Target sequence: MAISLAGRLAERGDVPLGTGCPMDRTLRAIGNRTALLLVREVFYGTSRFDALAKRVGVSEAVAAQRLRELVEVGVLTKEPYRDPGQRTRQAYVLTDAGRDLLPVVVALVQWGAAHTEGTAPRRTHVGCGEPVEVELRCAAGHVVGEADLELGTA

Starting binder, a 90-residue minibinder: MSDLELTMRMFDAEEEDVRDVFRRVERAGGEELIEAFLYGARRGRNAEEGVRLIEDPEKRRRFRAFRMAMIKYLHYGDDAADAYLAEVLA

Computed backbone of the complex, before any changes:
Amino acid sequence: MAISLAGRLAERGDVPLGTGCPMDRTLRAIGNRTALLLVREVFYGTSRFDALAKRVGVSEAVAAQRLRELVEVGVLTKEPYRDPGQRTRQAYVLTDAGRDLLPVVVALVQWGAAHTEGTAPRRTHVGCGEPVEVELRCAAGHVVGEADLELGTA
Amino acid sequence: MSDLELTMRMFDAEEEDVRDVFRRVERAGGEELIEAFLYGARRGRNAEEGVRLIEDPEKRRRFRAFRMAMIKYLHYGDDAADAYLAEVLA
């Protein structure tokens, strides 16, 4: 069972999609283990550099580089803060574009919980307490599976 | 691109902060750290590429030391940067 392809996707032959593919463009922007773990931590409410580096478990040099890249591509932005008697520093917060990564982060966690060994943190709806799962749906609200999905070009 | 502009770009840092770090490194006797950093910064698109393009291990160590001094300054403040420089240049 496979996704249906239409248009140029069905007829492209052996030509790589390259930067014409939004998934490739996404991976160029955030397709780094540390980058995705930093994004997860910002969703968890971590915003200060030292906490981000510590909680992801990478060197400060690695954290600094990945955070700079996440700001550059528009996933994060810097927000000034100042502790009393200290100079102004920068915290990292999600942009609107970055917040749109929530389903991606949850899908990665969901897949990891189901298919790898280890603990599986609960994901529940605050309103009703039931488990939260990522699923595809169309604009009319139908749940879409692999056999129900068609990919094509405009 | 000037050395100041390259450093600002590499760290996404303000001109004032970059100038202050340069002064602090020079005051601590670390001119070779600045030299090693600029060598890599002129050649690489980012800090990771810049250090990788340095063949001399001693120069790579100096590049990393400058980079860490800047990170300490930007994220922990003046005292942390000065403490780091004192340690690494001892």

The target is a helix-turn-helix transcriptional regulator from Actinomycetes. Its site is mostly helical, with a nonpolar patch (Phe49, Ala61, Ala64) beside acidic Asp50 and Glu60, and a largely polar stretch made of Gln65, Arg66, Arg68, Glu69 and Val71. Strands contribute Lys78, Arg89 and Tyr92, and a loop adds Arg87.

All structures and effects on binding here are a prediction model's presumably sensible guesses, and none has been measured. Each step mutates the parent sequence, meaning the best binder so far.

## Step 1: R64Q/R67E

In binder helix 5, Arg64 has no steady target contact, while Arg67 rests on target Ala61 and hydrogen-bonds to its backbone. Predicted affinity for the R64Q/R67E variant goes up, and it becomes the parent sequence. Gln64 makes no lasting contact and Glu67 only grazes Ala61, but binder Arg9 no longer sits near target Arg68. Less positive charge may suit this arginine-rich site.

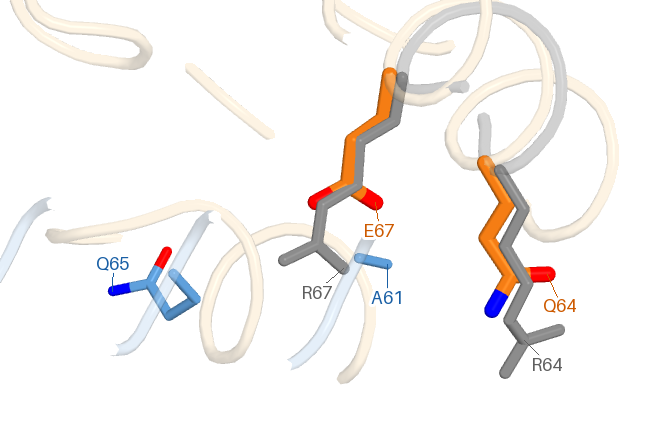
R67E and R64Q with target Ala61 and Gln65; old side chains are gray, new ones orange and target residues blue. Each close-up shows one of several predicted models, with close polar atoms joined by dashes; the text counts only contacts that most of the models share.

## Step 2: L74F/Y76F

In helix 5, binder Leu74 brushes target Arg87. Binder Tyr76 lies against target Phe49, Asp50 and Glu60, with a hydrogen bond to Glu60 and a backbone one to Arg89. Where L74F/Y76F is made, modelled affinity drops sharply. The binder cannot be placed reliably. Losing the tyrosine hydroxyl could be responsible, as could extra bulk at 74.

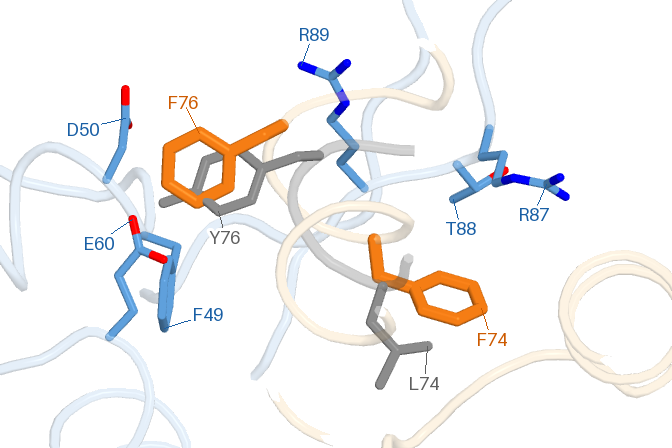
Y76F and L74F with target Phe49, Asp50, Glu60, Arg87 and Arg89.

## Step 3: N46H/H75R

Binder Asn46, in a loop, skims target Gln65. Binder His75, in helix 5, sits against target Phe49 and Tyr92 and has a backbone hydrogen bond to Arg89. With N46H/H75R in place, predicted binding falls steeply. No dependable complex emerges; a long, charged arginine may fit poorly against the two aromatic rings.

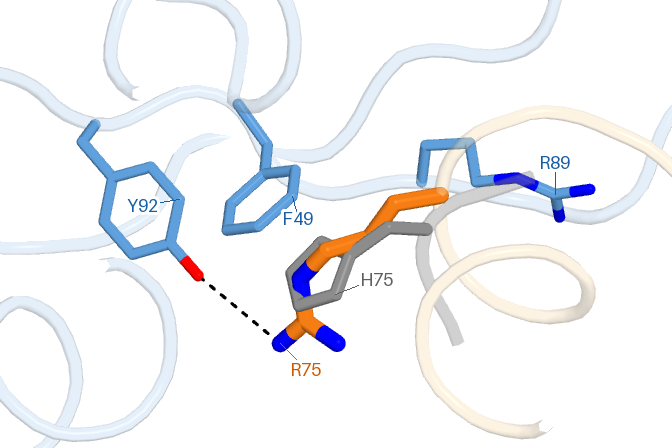
H75R with target Phe49, Arg89 and Tyr92.

## Step 4: A47E/I71F

Binder Ala47, in helix 4, lightly touches target Gln65 and Arg68, while Ile71, in helix 5, nestles among target Phe49, Glu60, Ala61 and Ala64. The computed outcome of A47E/I71F for target engagement is a large loss. The binding mode is uncertain, but phenylalanine plausibly overfills the space that isoleucine occupies.

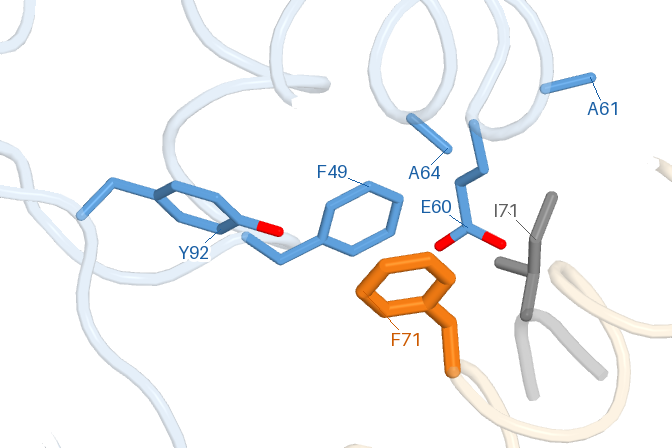
I71F with target Phe49, Glu60, Ala61, Ala64 and Tyr92.

## Step 5: D12G/E67L

Binder Asp12, in a loop, leans on target Arg68 and holds target Lys78 through a salt bridge and a backbone hydrogen bond. Binder Glu67 grazes target Ala61. Here is what D12G/E67L is predicted to do: it lowers affinity greatly. Gly12 keeps only the backbone bond, and Leu67 still just reaches Ala61. The missing salt bridge and a floppier loop are likely contributors.

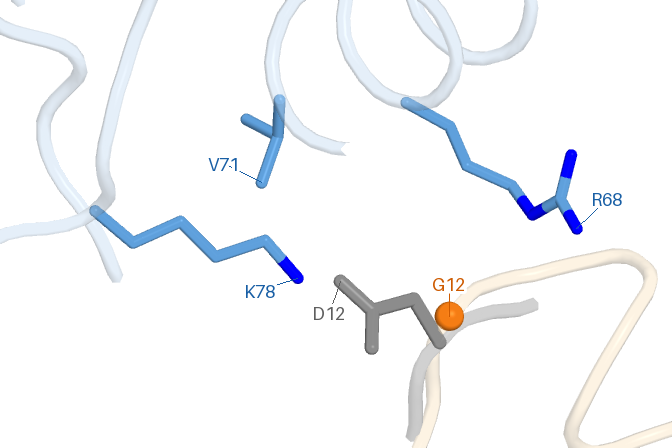
D12G with target Arg68, Val71 and Lys78.

## Step 6: D3E/E48R

Binder Asp3, in helix 1, has no steady partner. Glu48, in binder helix 4, presses on target Gln65 and pairs with Arg66, though it also lies near acidic Glu69. Predicted affinity for the D3E/E48R variant goes down. Glu3 stays free, while Arg48 puts positive charge beside target Arg66, probably turning attraction into repulsion.

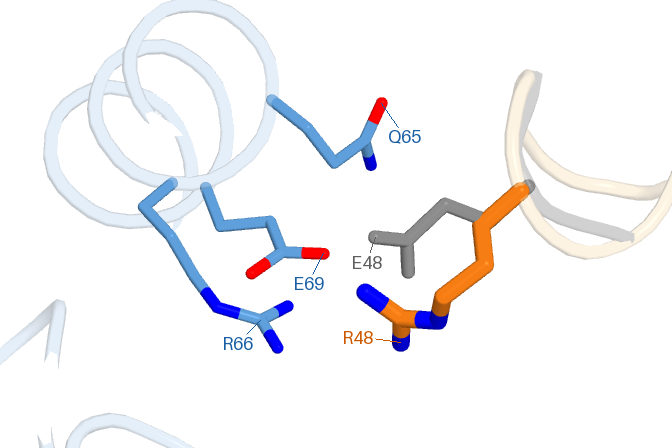
E48R with target Gln65, Arg66 and Glu69.

## Step 7: I71V/Y76F

Binder Ile71 and Tyr76 both contact target Phe49 and Glu60, the tyrosine also hydrogen-bonding to Glu60. Where I71V/Y76F is made, expected affinity plunges, and the binder finds no convincing position. Each mutation trims just one group, which suggests an exacting fit. Y76F also appears in step 2, making the hydroxyl a suspect without isolating it.

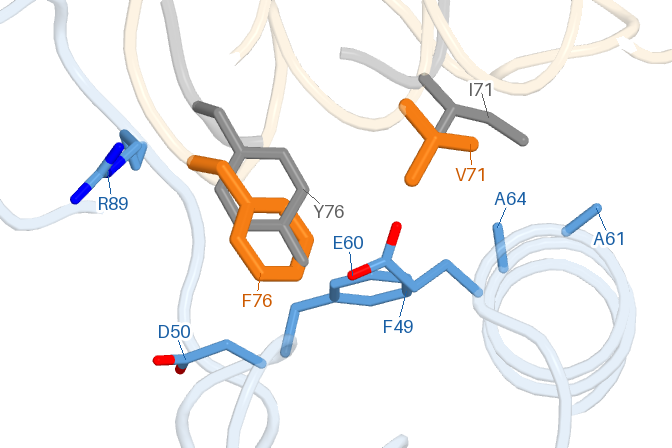
Y76F and I71V with target Phe49, Asp50, Glu60, Ala61, Ala64 and Arg89.

## Step 8: F11M/D78E

Binder Phe11, in helix 1, scarcely reaches target Arg68, and Asp78, in helix 6, forms a salt bridge with target Arg87. With F11M/D78E in place, predicted binding rises, and both mutations join the parent sequence. Met11 settles against Arg68 and Glu78 keeps the bridge. Flexible methionine may follow the arginine better, and glutamate's extra reach may also help.

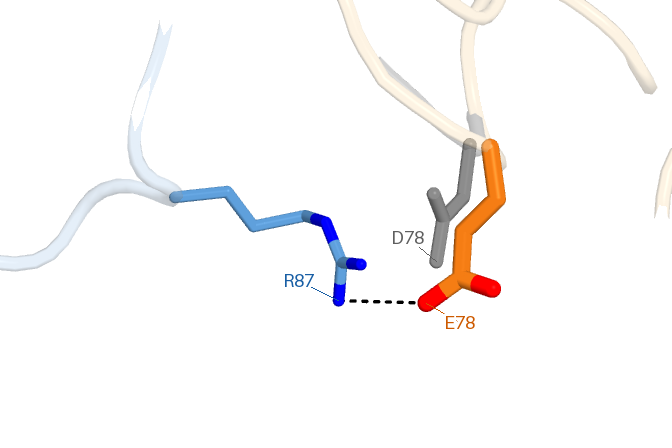
D78E with target Arg87.

## Step 9: R45K/V88A

Neither binder Arg45, in a loop, nor Val88, in helix 6, contacts the target consistently. The modelled outcome of R45K/V88A is essentially no change, so the parent sequence stands. The new residues gain no contacts, as seems reasonable for mild changes outside the interface.

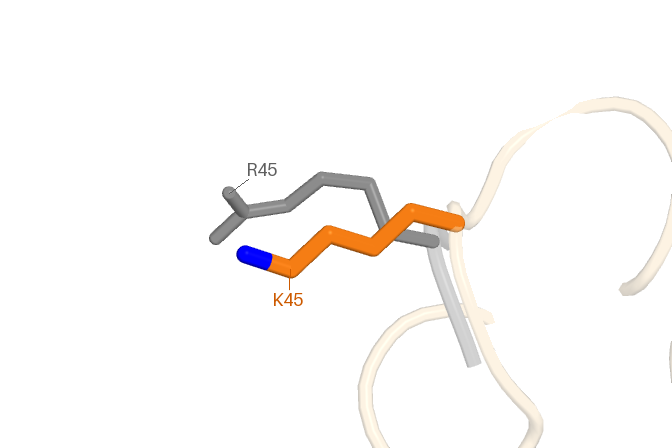
R45K, with no target residue close enough to draw.

## Step 10: K72I/L74F

In helix 5, binder Lys72 forms a salt bridge with target Glu60, while binder Leu74 now has no steady contact. K72I/L74F lowers predicted affinity severely, leaving no trustworthy arrangement to inspect. Isoleucine cannot pair with Glu60, though L74F, shared with step 2, may carry its own cost.

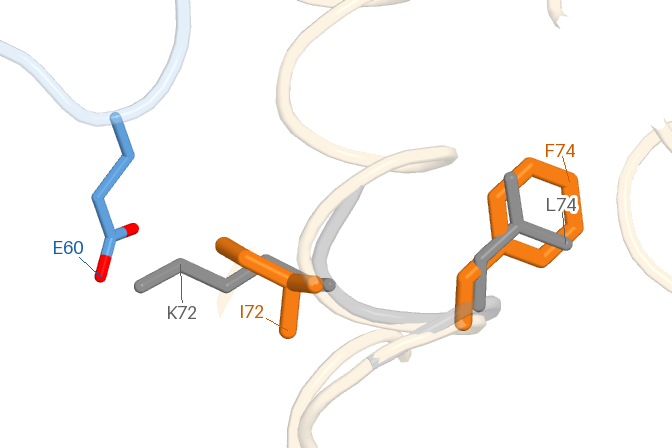
L74F and K72I with target Glu60.

## Step 11: E48M/K72E

Binder Glu48 and Lys72 pair with target Arg66 and Glu60, respectively. Predicted affinity for the E48M/K72E variant goes far down. The complex is poorly defined, presumably because neither salt bridge can form and Glu72 would face another acid.

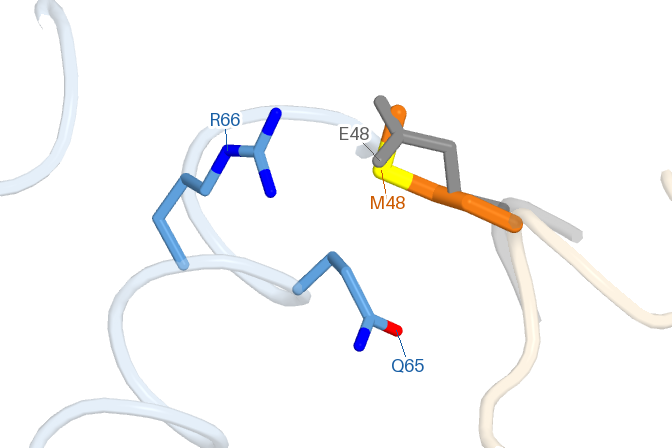
E48M with target Gln65 and Arg66.

## Step 12: D12E/Y76E

Binder Asp12 bridges to target Lys78, and binder Tyr76 covers target Phe49, Asp50 and Glu60. Where D12E/Y76E is made, computed affinity drops heavily, with no reliable placement. Glu12 retains its charge, so the likelier cause is exchanging an aromatic ring for a carboxylate beside two target acids.

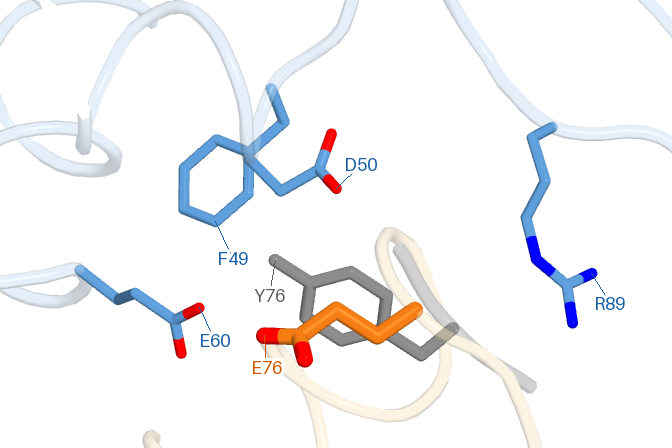
Y76E with target Phe49, Asp50, Glu60 and Arg89.

## Step 13: M10W/E48D

Binder Met10, in helix 1, makes a backbone hydrogen bond to target Arg68, and binder Glu48 engages target Gln65 and Arg66. With M10W/E48D in place, predicted binding falls a long way. Trp10 keeps the backbone bond, but Asp48 has no stable contact, and binder Asn46 loses the packing it now has on Gln65. Aspartate seems too short to reach Arg66, though the bulky tryptophan may also matter.

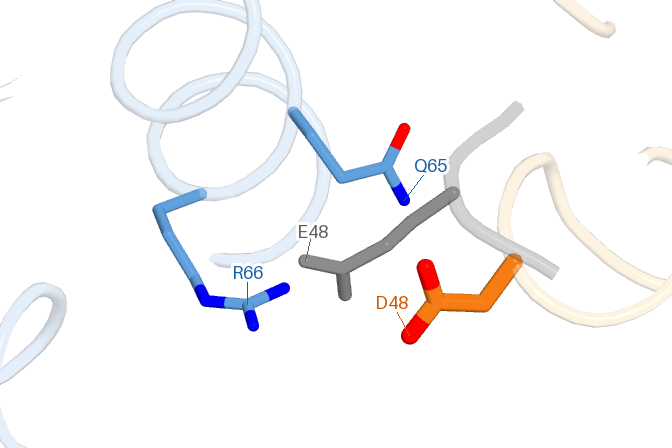
E48D with target Gln65 and Arg66.

## Step 14: E48I/E67R

Binder Glu48 pairs with target Arg66, and in the current parent sequence Glu67 pairs with target Arg68. The expected outcome of E48I/E67R for target engagement is a major loss. No clear binding mode results, plausibly because neither replacement can form a salt bridge with arginine.

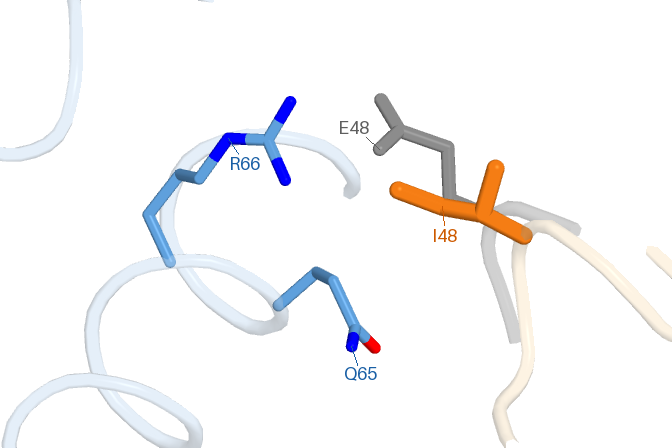
E48I with target Gln65 and Arg66.

## Step 15: G77D/V88A

Binder Gly77, in the loop after helix 5, brushes target Arg89, while binder Val88 has no steady partner. Here is what G77D/V88A does in the model: it raises affinity, and both mutations enter the parent sequence. Asp77 still only brushes Arg89 and Ala88 stays free, but binder Tyr73 gains packing on target Arg87. Step 9, which includes V88A, is neutral, hinting that Asp77 helps through charge or loop shape. The contacts do not settle this.

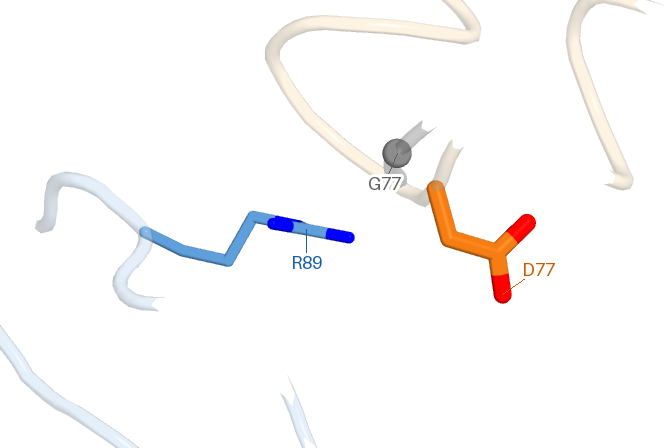
G77D with target Arg89.

## Step 16: E67F/E78I

Binder Glu67 and Glu78 form salt bridges with target Arg68 and Arg87, respectively. Predicted affinity for the E67F/E78I variant goes down sharply. The binder's position becomes uncertain, probably because two nonpolar side chains offer those arginines no countercharge.

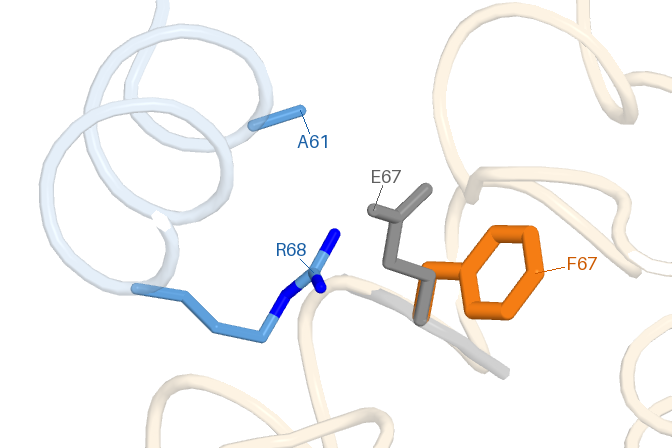
E67F with target Ala61 and Arg68.

## Step 17: M10L/D12T

Binder Met10 has a backbone hydrogen bond to target Arg68, while binder Asp12 rests on that arginine and pairs with target Lys78. Where M10L/D12T is made, modelled affinity slides steeply, and no credible complex forms. As in step 5, losing the charge at 12 is a possible cause.

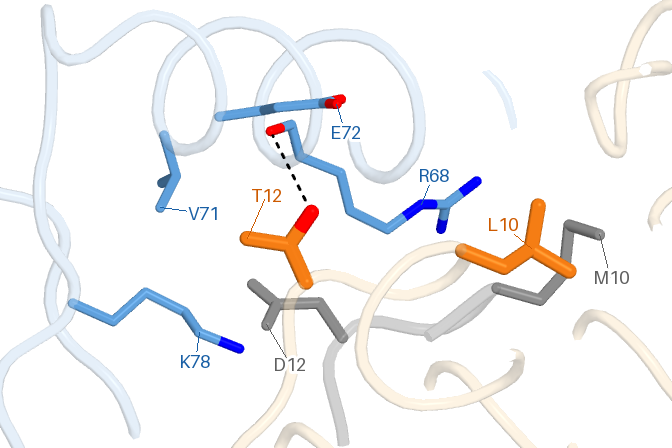
D12T and M10L with target Arg68, Val71, Glu72 and Lys78.

## Step 18: A47S/E48Y

Binder Ala47 skims target Gln65 and Arg68, while its neighbour Glu48 presses on Gln65 and bridges to target Arg66. With A47S/E48Y in place, predicted binding falls. Ser47 gains hydrogen bonds to Gln65 and Arg68, but Tyr48 merely grazes Gln65, and binder Asn46 loses its packing there. The new bonds apparently do not repay the lost bridge and packing.

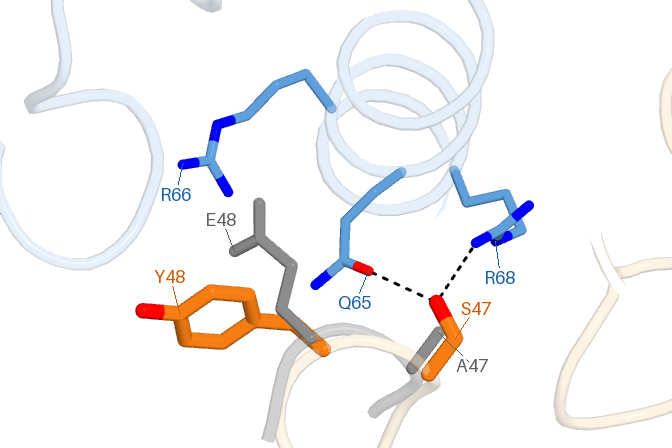
A47S and E48Y with target Gln65, Arg66 and Arg68.

## What this target wants

The best design comes from step 15. It carries F11M/R64Q/R67E/G77D/D78E/V88A and is predicted to bind far better than the start, with a confidently modelled interface.

Final sequence: MSDLELTMRMMDAEEEDVRDVFRRVERAGGEELIEAFLYGARRGRNAEEGVRLIEDPEKRRRFQAFEMAMIKYLHYDEDAADAYLAEALA

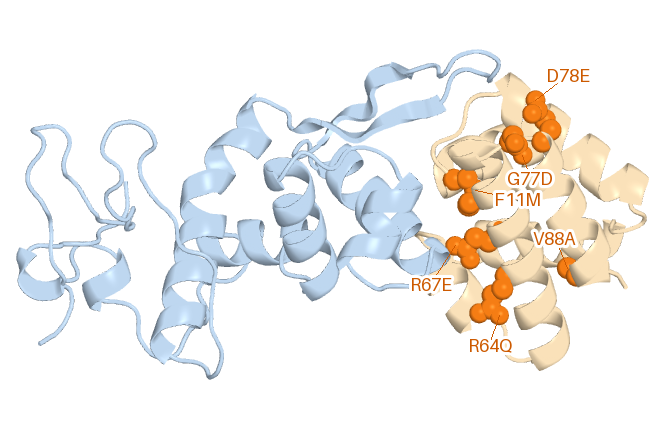
The whole final complex, with the target pale blue, the binder pale orange and side chains that differ from the start as orange spheres.

Because mutations come in pairs, preferences at single positions are inferences. The predictions favor keeping the center of binder helix 5: branched Ile71 on the nonpolar patch, His75 against target Phe49 and Tyr92, and both positive Lys72 and the Tyr76 hydroxyl facing target Glu60.

Around that center, they favor acidic binder residues opposite the target's basic ones: Asp12 with Lys78, Glu48 with Arg66, Glu67 with Arg68, and Glu78 and the unmutated Asp17 with Arg87. Binder Met11 and Asp77 also accompany predicted gains. Position 48 appears to need both the charge and the length of glutamate, since every variant replacing it fares worse.

The predictions argue against resizing binder Ile71, replacing the rings at 75 or 76 with charged side chains, adding bulk at 74, or giving up salt bridges, even in exchange for new hydrogen bonds.